# Minibinder design review: the sll0041 GAF domain

This site asks a binder to cover a largely nonpolar helical surface while accommodating the glutamines, acids and bases that run through and around it. The target is the GAF domain of the putative methyl-accepting chemotaxis protein sll0041 from Synechocystis sp., and the binder has 80 residues. All structures and binding changes here are computed, not measured in the lab.

Target sequence: NSEQVFDIAAQEIRLALKADRVIVYRFDATWAGTVIVESVAEGYPKALGATIADPCFADSYVEKYRSGRIQATRDIYNAGLTPCHIGQLKPFEVKANLVAPINYKGNLLGLLIAHQCSGPRDWHQNEIDLFGQLTVQVGLAL

Starting binder: MKSRDEEVADLFEEHDDEFLRLLLFFVRLLTPEESLEDVRREFLRELAKVEDPAFRREVEENFERLLKAVRKFRRARARQ

Co-folded model of the target and the binder:
């Protein structure tokens, strides 16, 4: 079924990038998001099913991802993130993240997100480019 | 005991949806043991069965862009 397909996809993406967590975060009509797919390395907290309230996603933030911007953050504790953002990431032990929009036919459906939890991580451009192309495939399947 | 390659192959066989089958080819591109050219050849064979030409073109273009990104990624990984 489609859930099994996405579970395997998240796992293969995580293993290819050698990341600690890969999730698909799906927006609803109010721009609240829910983690609907997760692959996570043993020993880190699970985020599957988590719902994040929209106050950390100001309108300008959504528009950035609607435009296709991919956000790569080497170290979330030294990137100028708001306390709201940090508060949402800290329970899941996130140290670095890579966030790409899942756009399909002009609609922002969600985000594909990779976390490094073991420490800060430099995201190389080839990894960023690959991650972006993977969102196209995920968007077609949603 | 199943390997990751066998688990991926079983997934393709369990899905009758042509759309999902085609999209799962990106999973195979991420599997380091797979020949990228073999995966591309099989992808194009399955894509030829899709009757909607606009959908077929869109999926093919996206796959080719992904394949290019995978090649660059693999080359960079080999240097590490």
């Amino acid at each position: 079924n489609s859930e099994q397909v996405f579970d395997i996809a998240a796992q293969e993406i995580r293993l290819a990038l050698k990341a600690d967590r890969v999730i698909v975060y799906r927006f609803d009509a109010t721009w609240a998001g829910t983690v609907i797919v997760e692959s996570v390395a043993e020993g880190y907290p699970k985020a599957l099913g988590a719902t994040i309230a929209d106050p950390c996603f100001a309108d300008s933030y959504v528009e950035k991802y609607r435009s296709g911007r991919i956000q790569a953050t080497r170290d979330i504790y030294n990137a100028g993130l708001t306390p709201c953002h940090i508060g949402q990431l800290k329970p899941f032990e996130v140290k670095a993240n890579l966030v790409a929009p899942i756009n399909y036919k002009g609609n922002l459906l969600g985000l594909l997100i990779a976390h490094q939890c073991s420490g800060p991580r430099d995201w190389h451009q080839n990894e960023i480019d690959l991650f972006g192309q993977l969102t196209v495939q995920v968007g077609l399947a949603l | 005991m199943k390997s990751r390659d066998e688990e991926v192959a079983d997934l393709f066989e369990e899905h009758d949806d042509e759309f999902l089958r085609l999209l799962l080819f990106f999973v195979r591109l991420l599997t380091p043991e797979e020949s990228l050219e073999d995966v591309r050849r099989e992808f194009l064979r399955e894509l030829a069965k899709v009757e909607d030409p606009a959908f077929r073109r869109e999926v093919e273009e996206n796959f080719e862009r992904l394949l290019k990104a995978v090649r660059k990624f693999r080359r960079a990984r080999a240097r590490q």

The binder meets the target with its first and third helices. Each variant is compared with the reference, the best design so far, which is initially the starting binder.

## Arg77Tyr

Per the model, Arg77Tyr probably lowers affinity for the target. Arg77, in binder helix 3, hydrogen-bonds to the backbone of target Ala16, despite lying near the positive charges of target Lys18 and Arg121. Tyrosine loses that bond and only grazes target Glu127. The bond seems to be worth more than any relief from charge repulsion, and arginine stays.

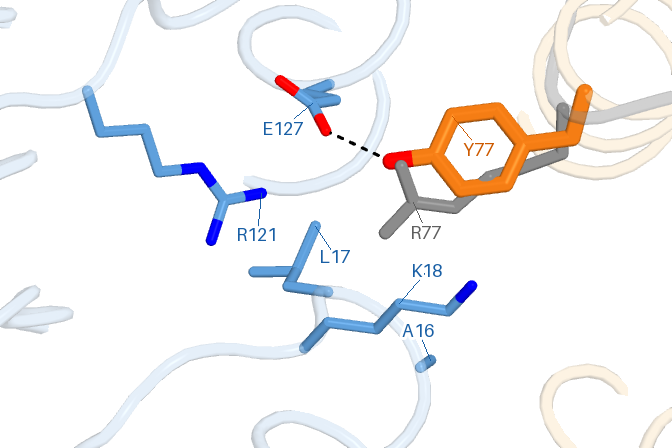
Arg77Tyr, with the old side chain in gray, the new one in orange, and target Ala16, Leu17, Lys18, Arg121 and Glu127 in blue. Dashes in these pictures mark polar contacts in a single prediction; the text goes by what most predictions agree on, which may be fewer bonds.

## Phe63Ile

Engineered into the reference, Phe63Ile is predicted to loosen binding sharply. Phe63 in helix 3 only brushes target Gln137, and isoleucine makes no lasting contact. Elsewhere, binder Asn62 loses its hydrogen bond to target Gln137, and binder Leu66 and Phe73 part from target Leu134 and Leu17, respectively. The ring, which is retained, may help position helix 3.

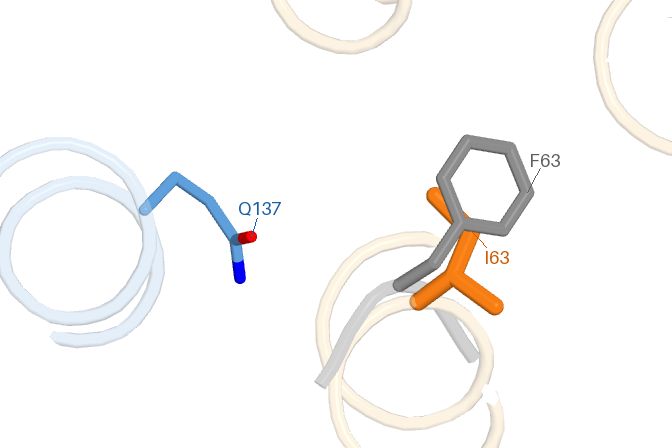
Phe63Ile, shown with target Gln137.

## Asn62Phe

The Asn62Phe variant's affinity is estimated to be far below that of the reference. Asn62 in helix 3 rests against target Val136 and forms a backbone hydrogen bond with target Gln137. With phenylalanine, the binder cannot be placed reliably. A bulky ring may not fit here, though there are no dependable new contacts to confirm this.

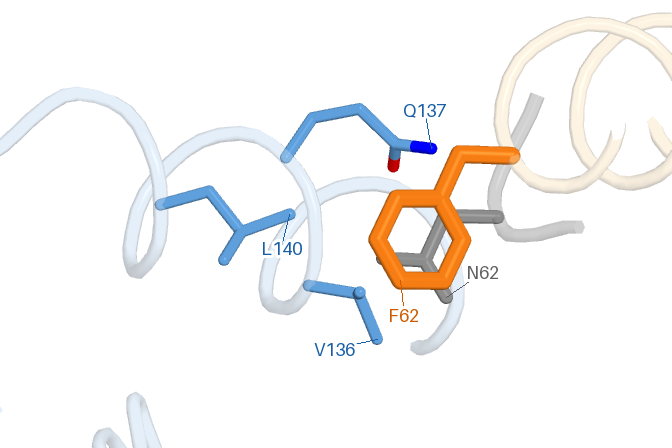
Asn62Phe, with target Val136, Gln137 and Leu140.

## Gln80Leu

The prediction for Gln80Leu is a loss of binding. Gln80, the binder's last residue, lightly touches target His124, whereas leucine finds no stable partner. Binder Phe19 also loses contact with target Leu140. These small changes do not clearly explain the result, and the mutation is dropped.

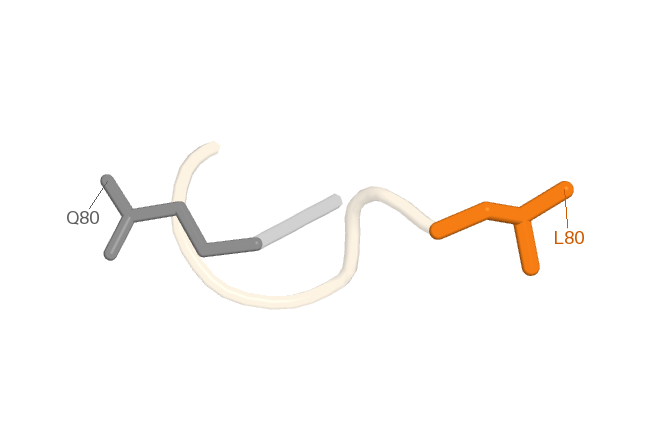
Gln80Leu, with the old binder overlaid on the new pose and no target residue near enough to draw.

## Arg77Leu

For Arg77Leu, the computed change in binding is a decrease. Leucine cannot donate the side-chain hydrogen bond to target Ala16 and holds no steady contact of its own. Helix 1 gains contacts with target Tyr104 and Lys105, while binder Phe26 and Leu30 shed some of theirs. As with tyrosine, the missing bond is a plausible cause.

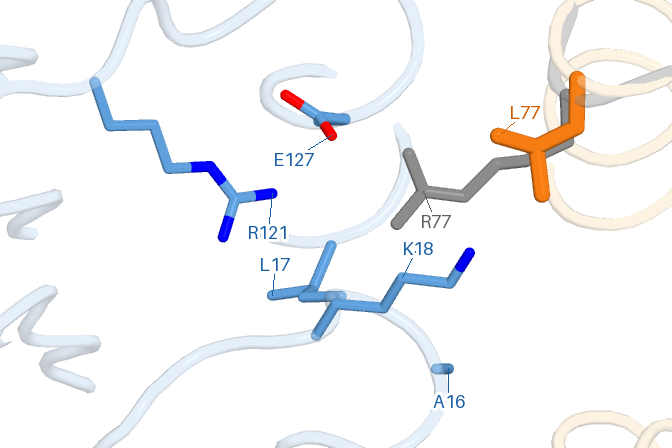
Arg77Leu, with target Ala16, Lys18, Arg121 and Glu127.

## Val27Tyr

According to the model, Val27Tyr probably leaves affinity about where it is. Val27 in helix 1 lies against target Ala9 and Glu12, and tyrosine keeps only the former. Binder Asp10 gains a salt bridge to target Lys105, while binder Leu23 and Phe26 lose some nonpolar contacts. Gains and losses may offset each other, and the reference keeps valine.

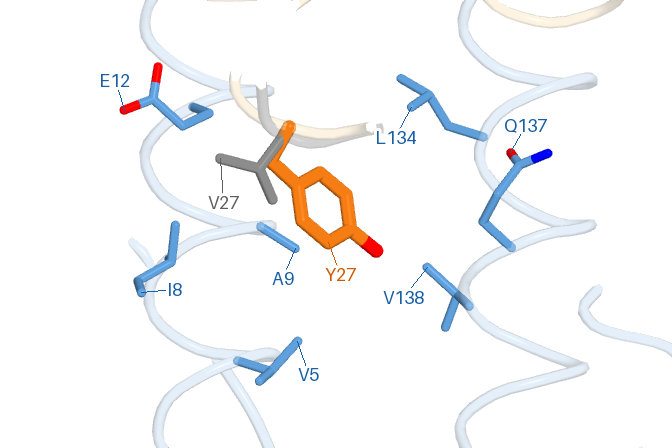
Val27Tyr, with target residues including Val5, Ile8, Ala9 and Glu12.

## Asn62Arg

Introducing Asn62Arg is expected to weaken binding greatly. The contacts of Asn62 with target Val136 and Gln137 again give way to a complex with no trustworthy arrangement. Since an aromatic and a charged replacement fare alike, their size, or the loss of asparagine's particular geometry, is a likelier cause than charge.

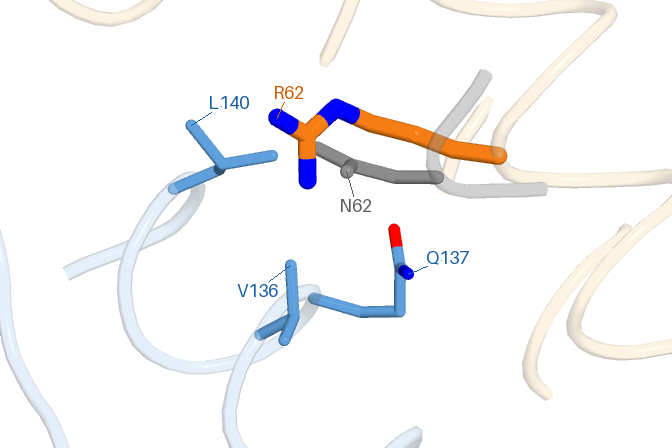
Asn62Arg, with target Val136, Gln137 and Leu140.

## Leu11Tyr

Estimated affinity for Leu11Tyr is much lower than for the reference. Leu11 in helix 1 nestles against target Gln4 and Ile8, but tyrosine keeps neither contact. The effects reach helix 3, where binder Arg77 loses its bond to target Ala16. The larger, more polar ring may disturb how the whole binder sits, so leucine remains.

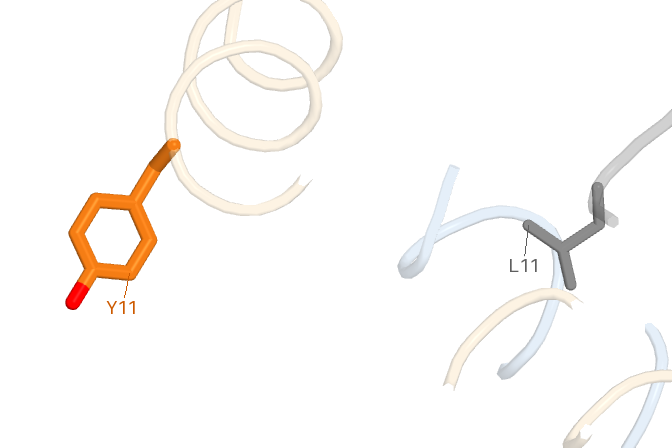
Leu11Tyr, with the old binder superposed on the new pose and no target residue within drawing range.

## Thr31Arg

The computed verdict on Thr31Arg is a gain in binding. Thr31, in the loop after helix 1, scarcely reaches target Glu12. Arginine lies along that glutamate and forms a salt bridge with it, although binder Ala76 loses touch with target Asn126. The longer, positive side chain appears well matched to this acid. This variant becomes the reference.

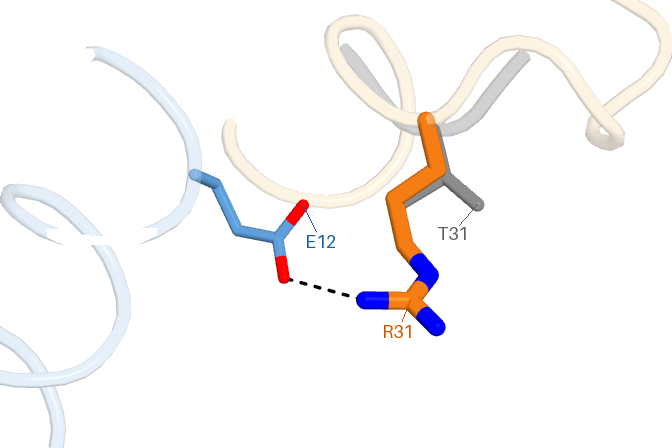
Thr31Arg, shown with target Glu12.

## Ala69Val

Modelled binding decreases with Ala69Val. Ala69 in helix 3 sits against target Leu130 and Gln133. Valine keeps the leucine but trades the glutamine for target Asp129, and binder Phe73 loses target Leu17. A branched side chain may crowd this close approach between helices, and valine is also less suited to a helix. Alanine stays.

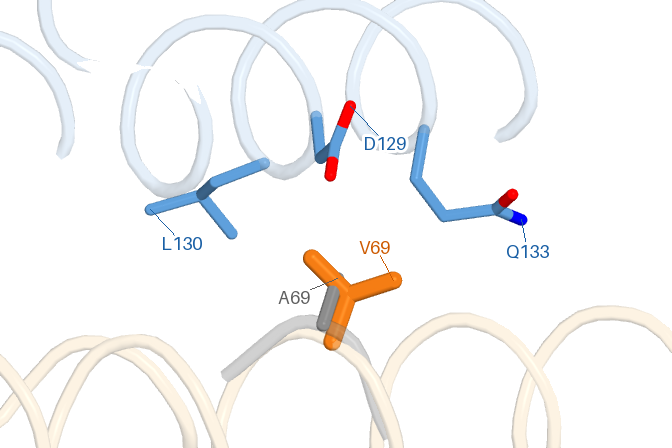
Ala69Val, with target Asp129, Leu130 and Gln133.

## Phe73Trp

The model suggests that Phe73Trp reduces affinity. Phe73 in helix 3 spans target Ala16, Leu17, Glu127 and Leu130, of which tryptophan retains only Ala16 and Leu130. New contacts along helix 1 apparently do not compensate. The smaller ring seems to fit this junction of two target helices better, and it is kept.

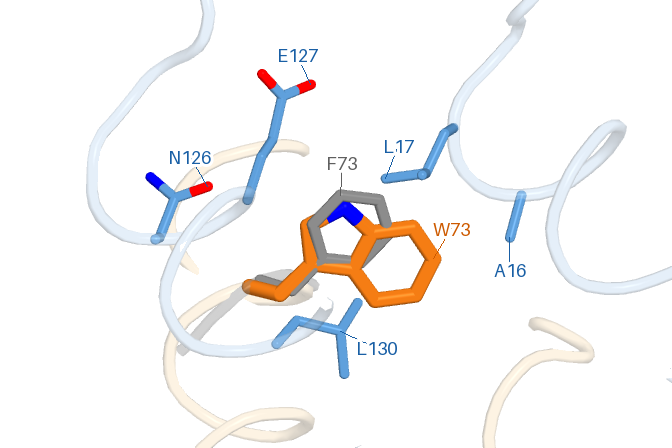
Phe73Trp, with target Ala16, Leu17, Asn126, Glu127 and Leu130.

## Leu66Lys

Built into the reference, Leu66Lys is predicted to loosen binding severely. Leu66 in helix 3 contacts target Gln133, Leu134 and Gln137. Lysine hydrogen-bonds to target Gln137 and the backbone of target Gln133, but gives up target Leu134, as does binder Phe26. The new bonds probably cannot repay the cost of putting a charge into a nonpolar contact, and leucine is retained.

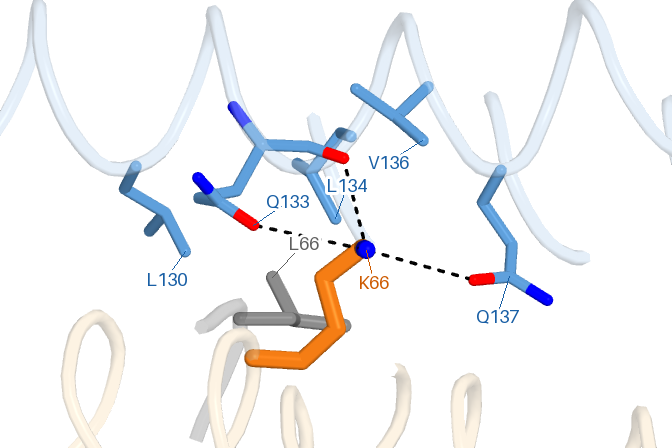
Leu66Lys, with target Leu130, Gln133, Leu134, Val136 and Gln137.

## Arg65Gln

The Arg65Gln variant is estimated to bind less tightly than the reference. Both side chains, in helix 3, only skim target Gln133, and binder Val27 and Ala76 actually gain contacts. The contacts do not account for the decline. Arginine stays.

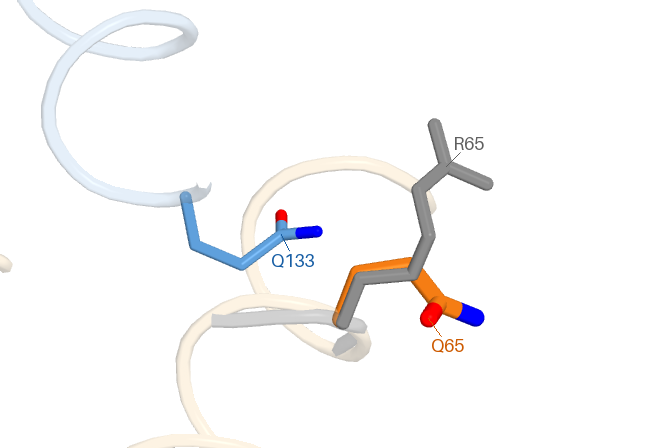
Arg65Gln, shown with target Gln133.

## Arg77Asp

The prediction for Arg77Asp is a loss of affinity. In the current reference, Arg77 hydrogen-bonds to the backbones of target Ala16 and Leu17 and forms a salt bridge with target Glu127. Aspartate exchanges all of this for a salt bridge to target Lys18. Like tyrosine and leucine, it forfeits the backbone bonding, which suggests that arginine's reach and donor groups matter more than matching the nearby positive charges.

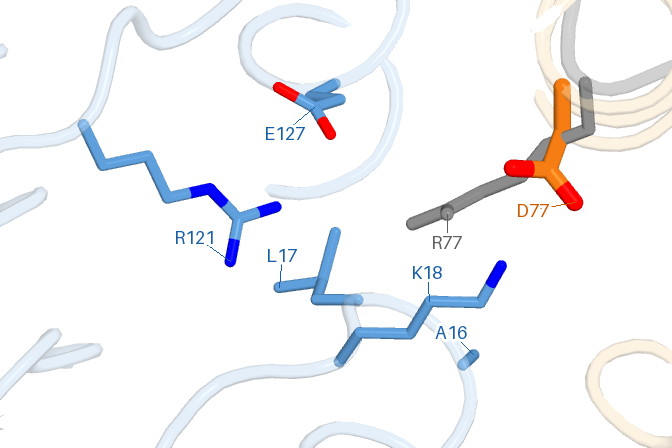
Arg77Asp, with target Ala16, Leu17, Lys18, Arg121 and Glu127.

## Glu7Gln

Computed binding shows essentially no change for Glu7Gln. Glu7 in helix 1 has no consistent partner, and glutamine just brushes target Ile8. Binder Arg4 and Asn62 pick up contacts with target Leu15 and Leu140, respectively, to no evident benefit. The charge here seems unimportant, and the mutation is not carried forward.

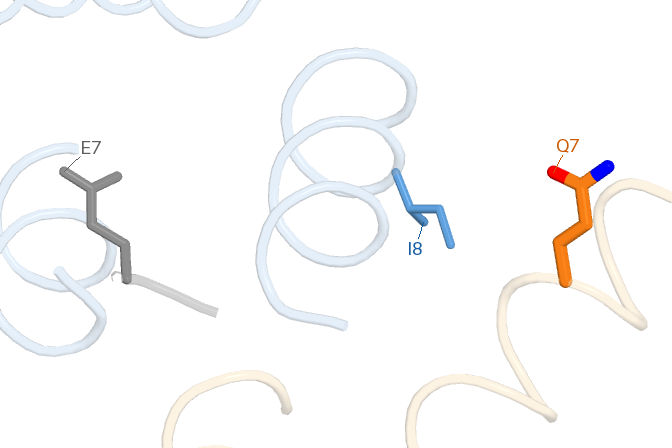
Glu7Gln and target Ile8, with the old binder overlaid on the new pose.

## Phe19Val

Per the model, Phe19Val probably does not alter affinity. Phe19 in helix 1 leans on target Leu140, while valine touches both target Leu140 and Ala141. Binder Phe12 also gains contact with target Ala141 and Leu142, which may make up for the missing ring. The reference keeps phenylalanine.

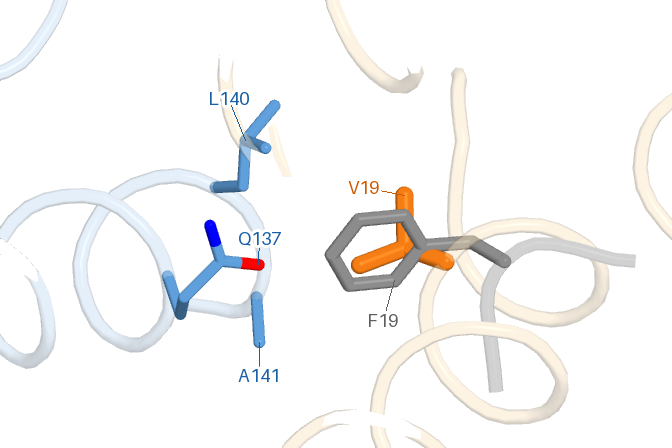
Phe19Val, with target Gln137, Leu140 and Ala141.

## Ser35Asp

Placed in the reference, Ser35Asp is expected to preserve binding. Neither residue at this binder loop position engages the target in a lasting way, so the added charge presumably has little to act on. Serine remains.

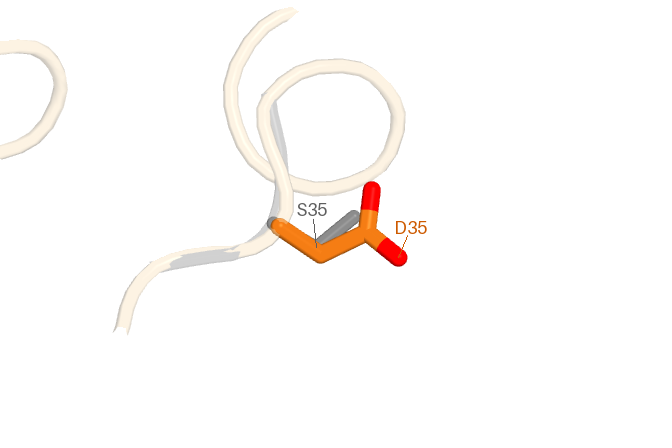
Ser35Asp, with no target residue close enough to show.

## Asp16Arg

The Asp16Arg variant's affinity is estimated to be higher than that of the reference. Asp16 in binder helix 1 has no stable target contact, whereas arginine hydrogen-bonds to the backbones of target Ala141 and Leu142. Its length and donor groups plausibly suit backbone oxygens that aspartate would tend to repel.

The binder also shifts. Its Ala9 meets target Tyr104 and Lys105, and its Asp10 forms a salt bridge with that lysine, while its Leu23 and Phe26 lose some nonpolar contacts. The gain may reflect both the new bonds and the new seating. This variant, which also carries Thr31Arg, becomes the reference.

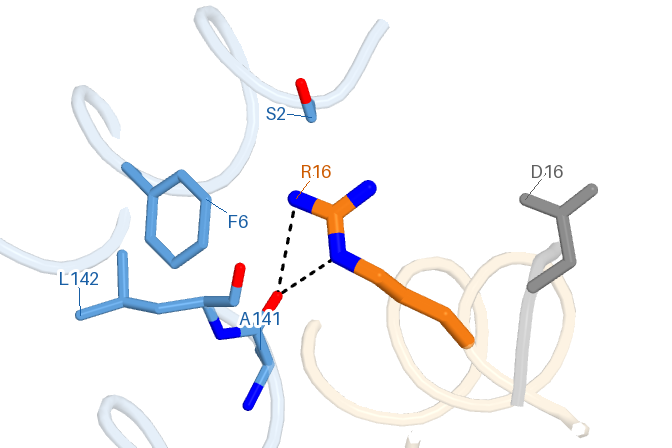
Asp16Arg and target Ser2, Phe6, Ala141 and Leu142, with the old binder superposed on the new pose.

## Glu13Phe

The computed verdict on Glu13Phe is no appreciable change in binding. Glu13 in helix 1 hydrogen-bonds to target Tyr104, which phenylalanine only grazes. That bond seems to contribute little, perhaps because water competes for it. Glutamate is kept.

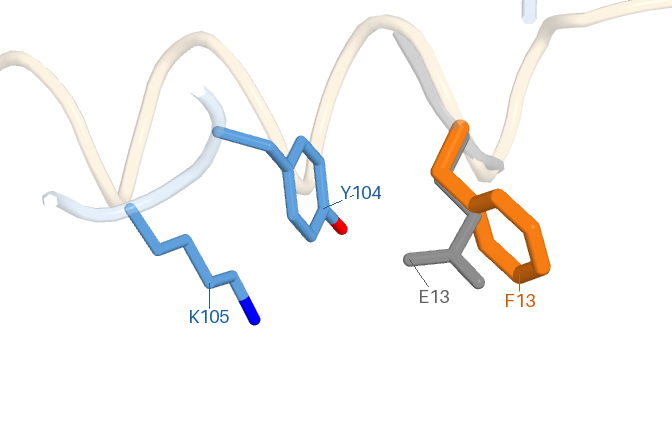
Glu13Phe, with target Tyr104 and Lys105.

## Asp16Arg + Thr31Arg

The best design overall is the starting binder with Asp16Arg + Thr31Arg. It is predicted to bind far better than the start, and its interface is modelled with confidence.

Final binder: MKSRDEEVADLFEEHRDEFLRLLLFFVRLLRPEESLEDVRREFLRELAKVEDPAFRREVEENFERLLKAVRKFRRARARQ

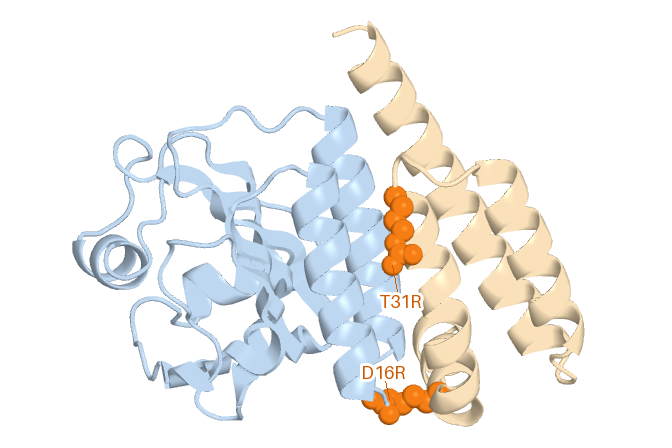
The whole final complex, with the target in pale blue, the binder in pale orange, and the Asp16Arg + Thr31Arg side chains as orange spheres.

## What this target wants from a binder

The predictions favor a nonpolar center on two helices. In binder helix 1, Leu20, Leu23, Leu24, Val27 and Leu30 cover the target's N-terminal helix, although of these only position 27 is tested. In binder helix 3, the preferred residues are compact asparagine at 62, leucine at 66, small alanine at 69 and phenylalanine at 73, facing the target helix that carries Leu130, Leu134 and Gln137. Binder Leu11, Phe63, Arg65 and Gln80 are also worth keeping, since replacing them lowers predicted affinity despite their limited contact in the final complex.

Around that center, the predictions favor arginines that reach target oxygens: binder position 31 to target Glu12, position 77 to target Glu127 and the Ala16 backbone, and position 16 to the backbone of target Ala141 and Leu142. That last pair ends the modelled chain and may look different in the full protein.

The predictions argue against bulkier residues at binder positions 11, 62, 69 and 73, against lysine at 66, and against replacing Arg77 merely because positive charges lie nearby. Binder positions 7, 13, 19, 27 and 35 each tolerate the one substitution tried, with no predicted gain.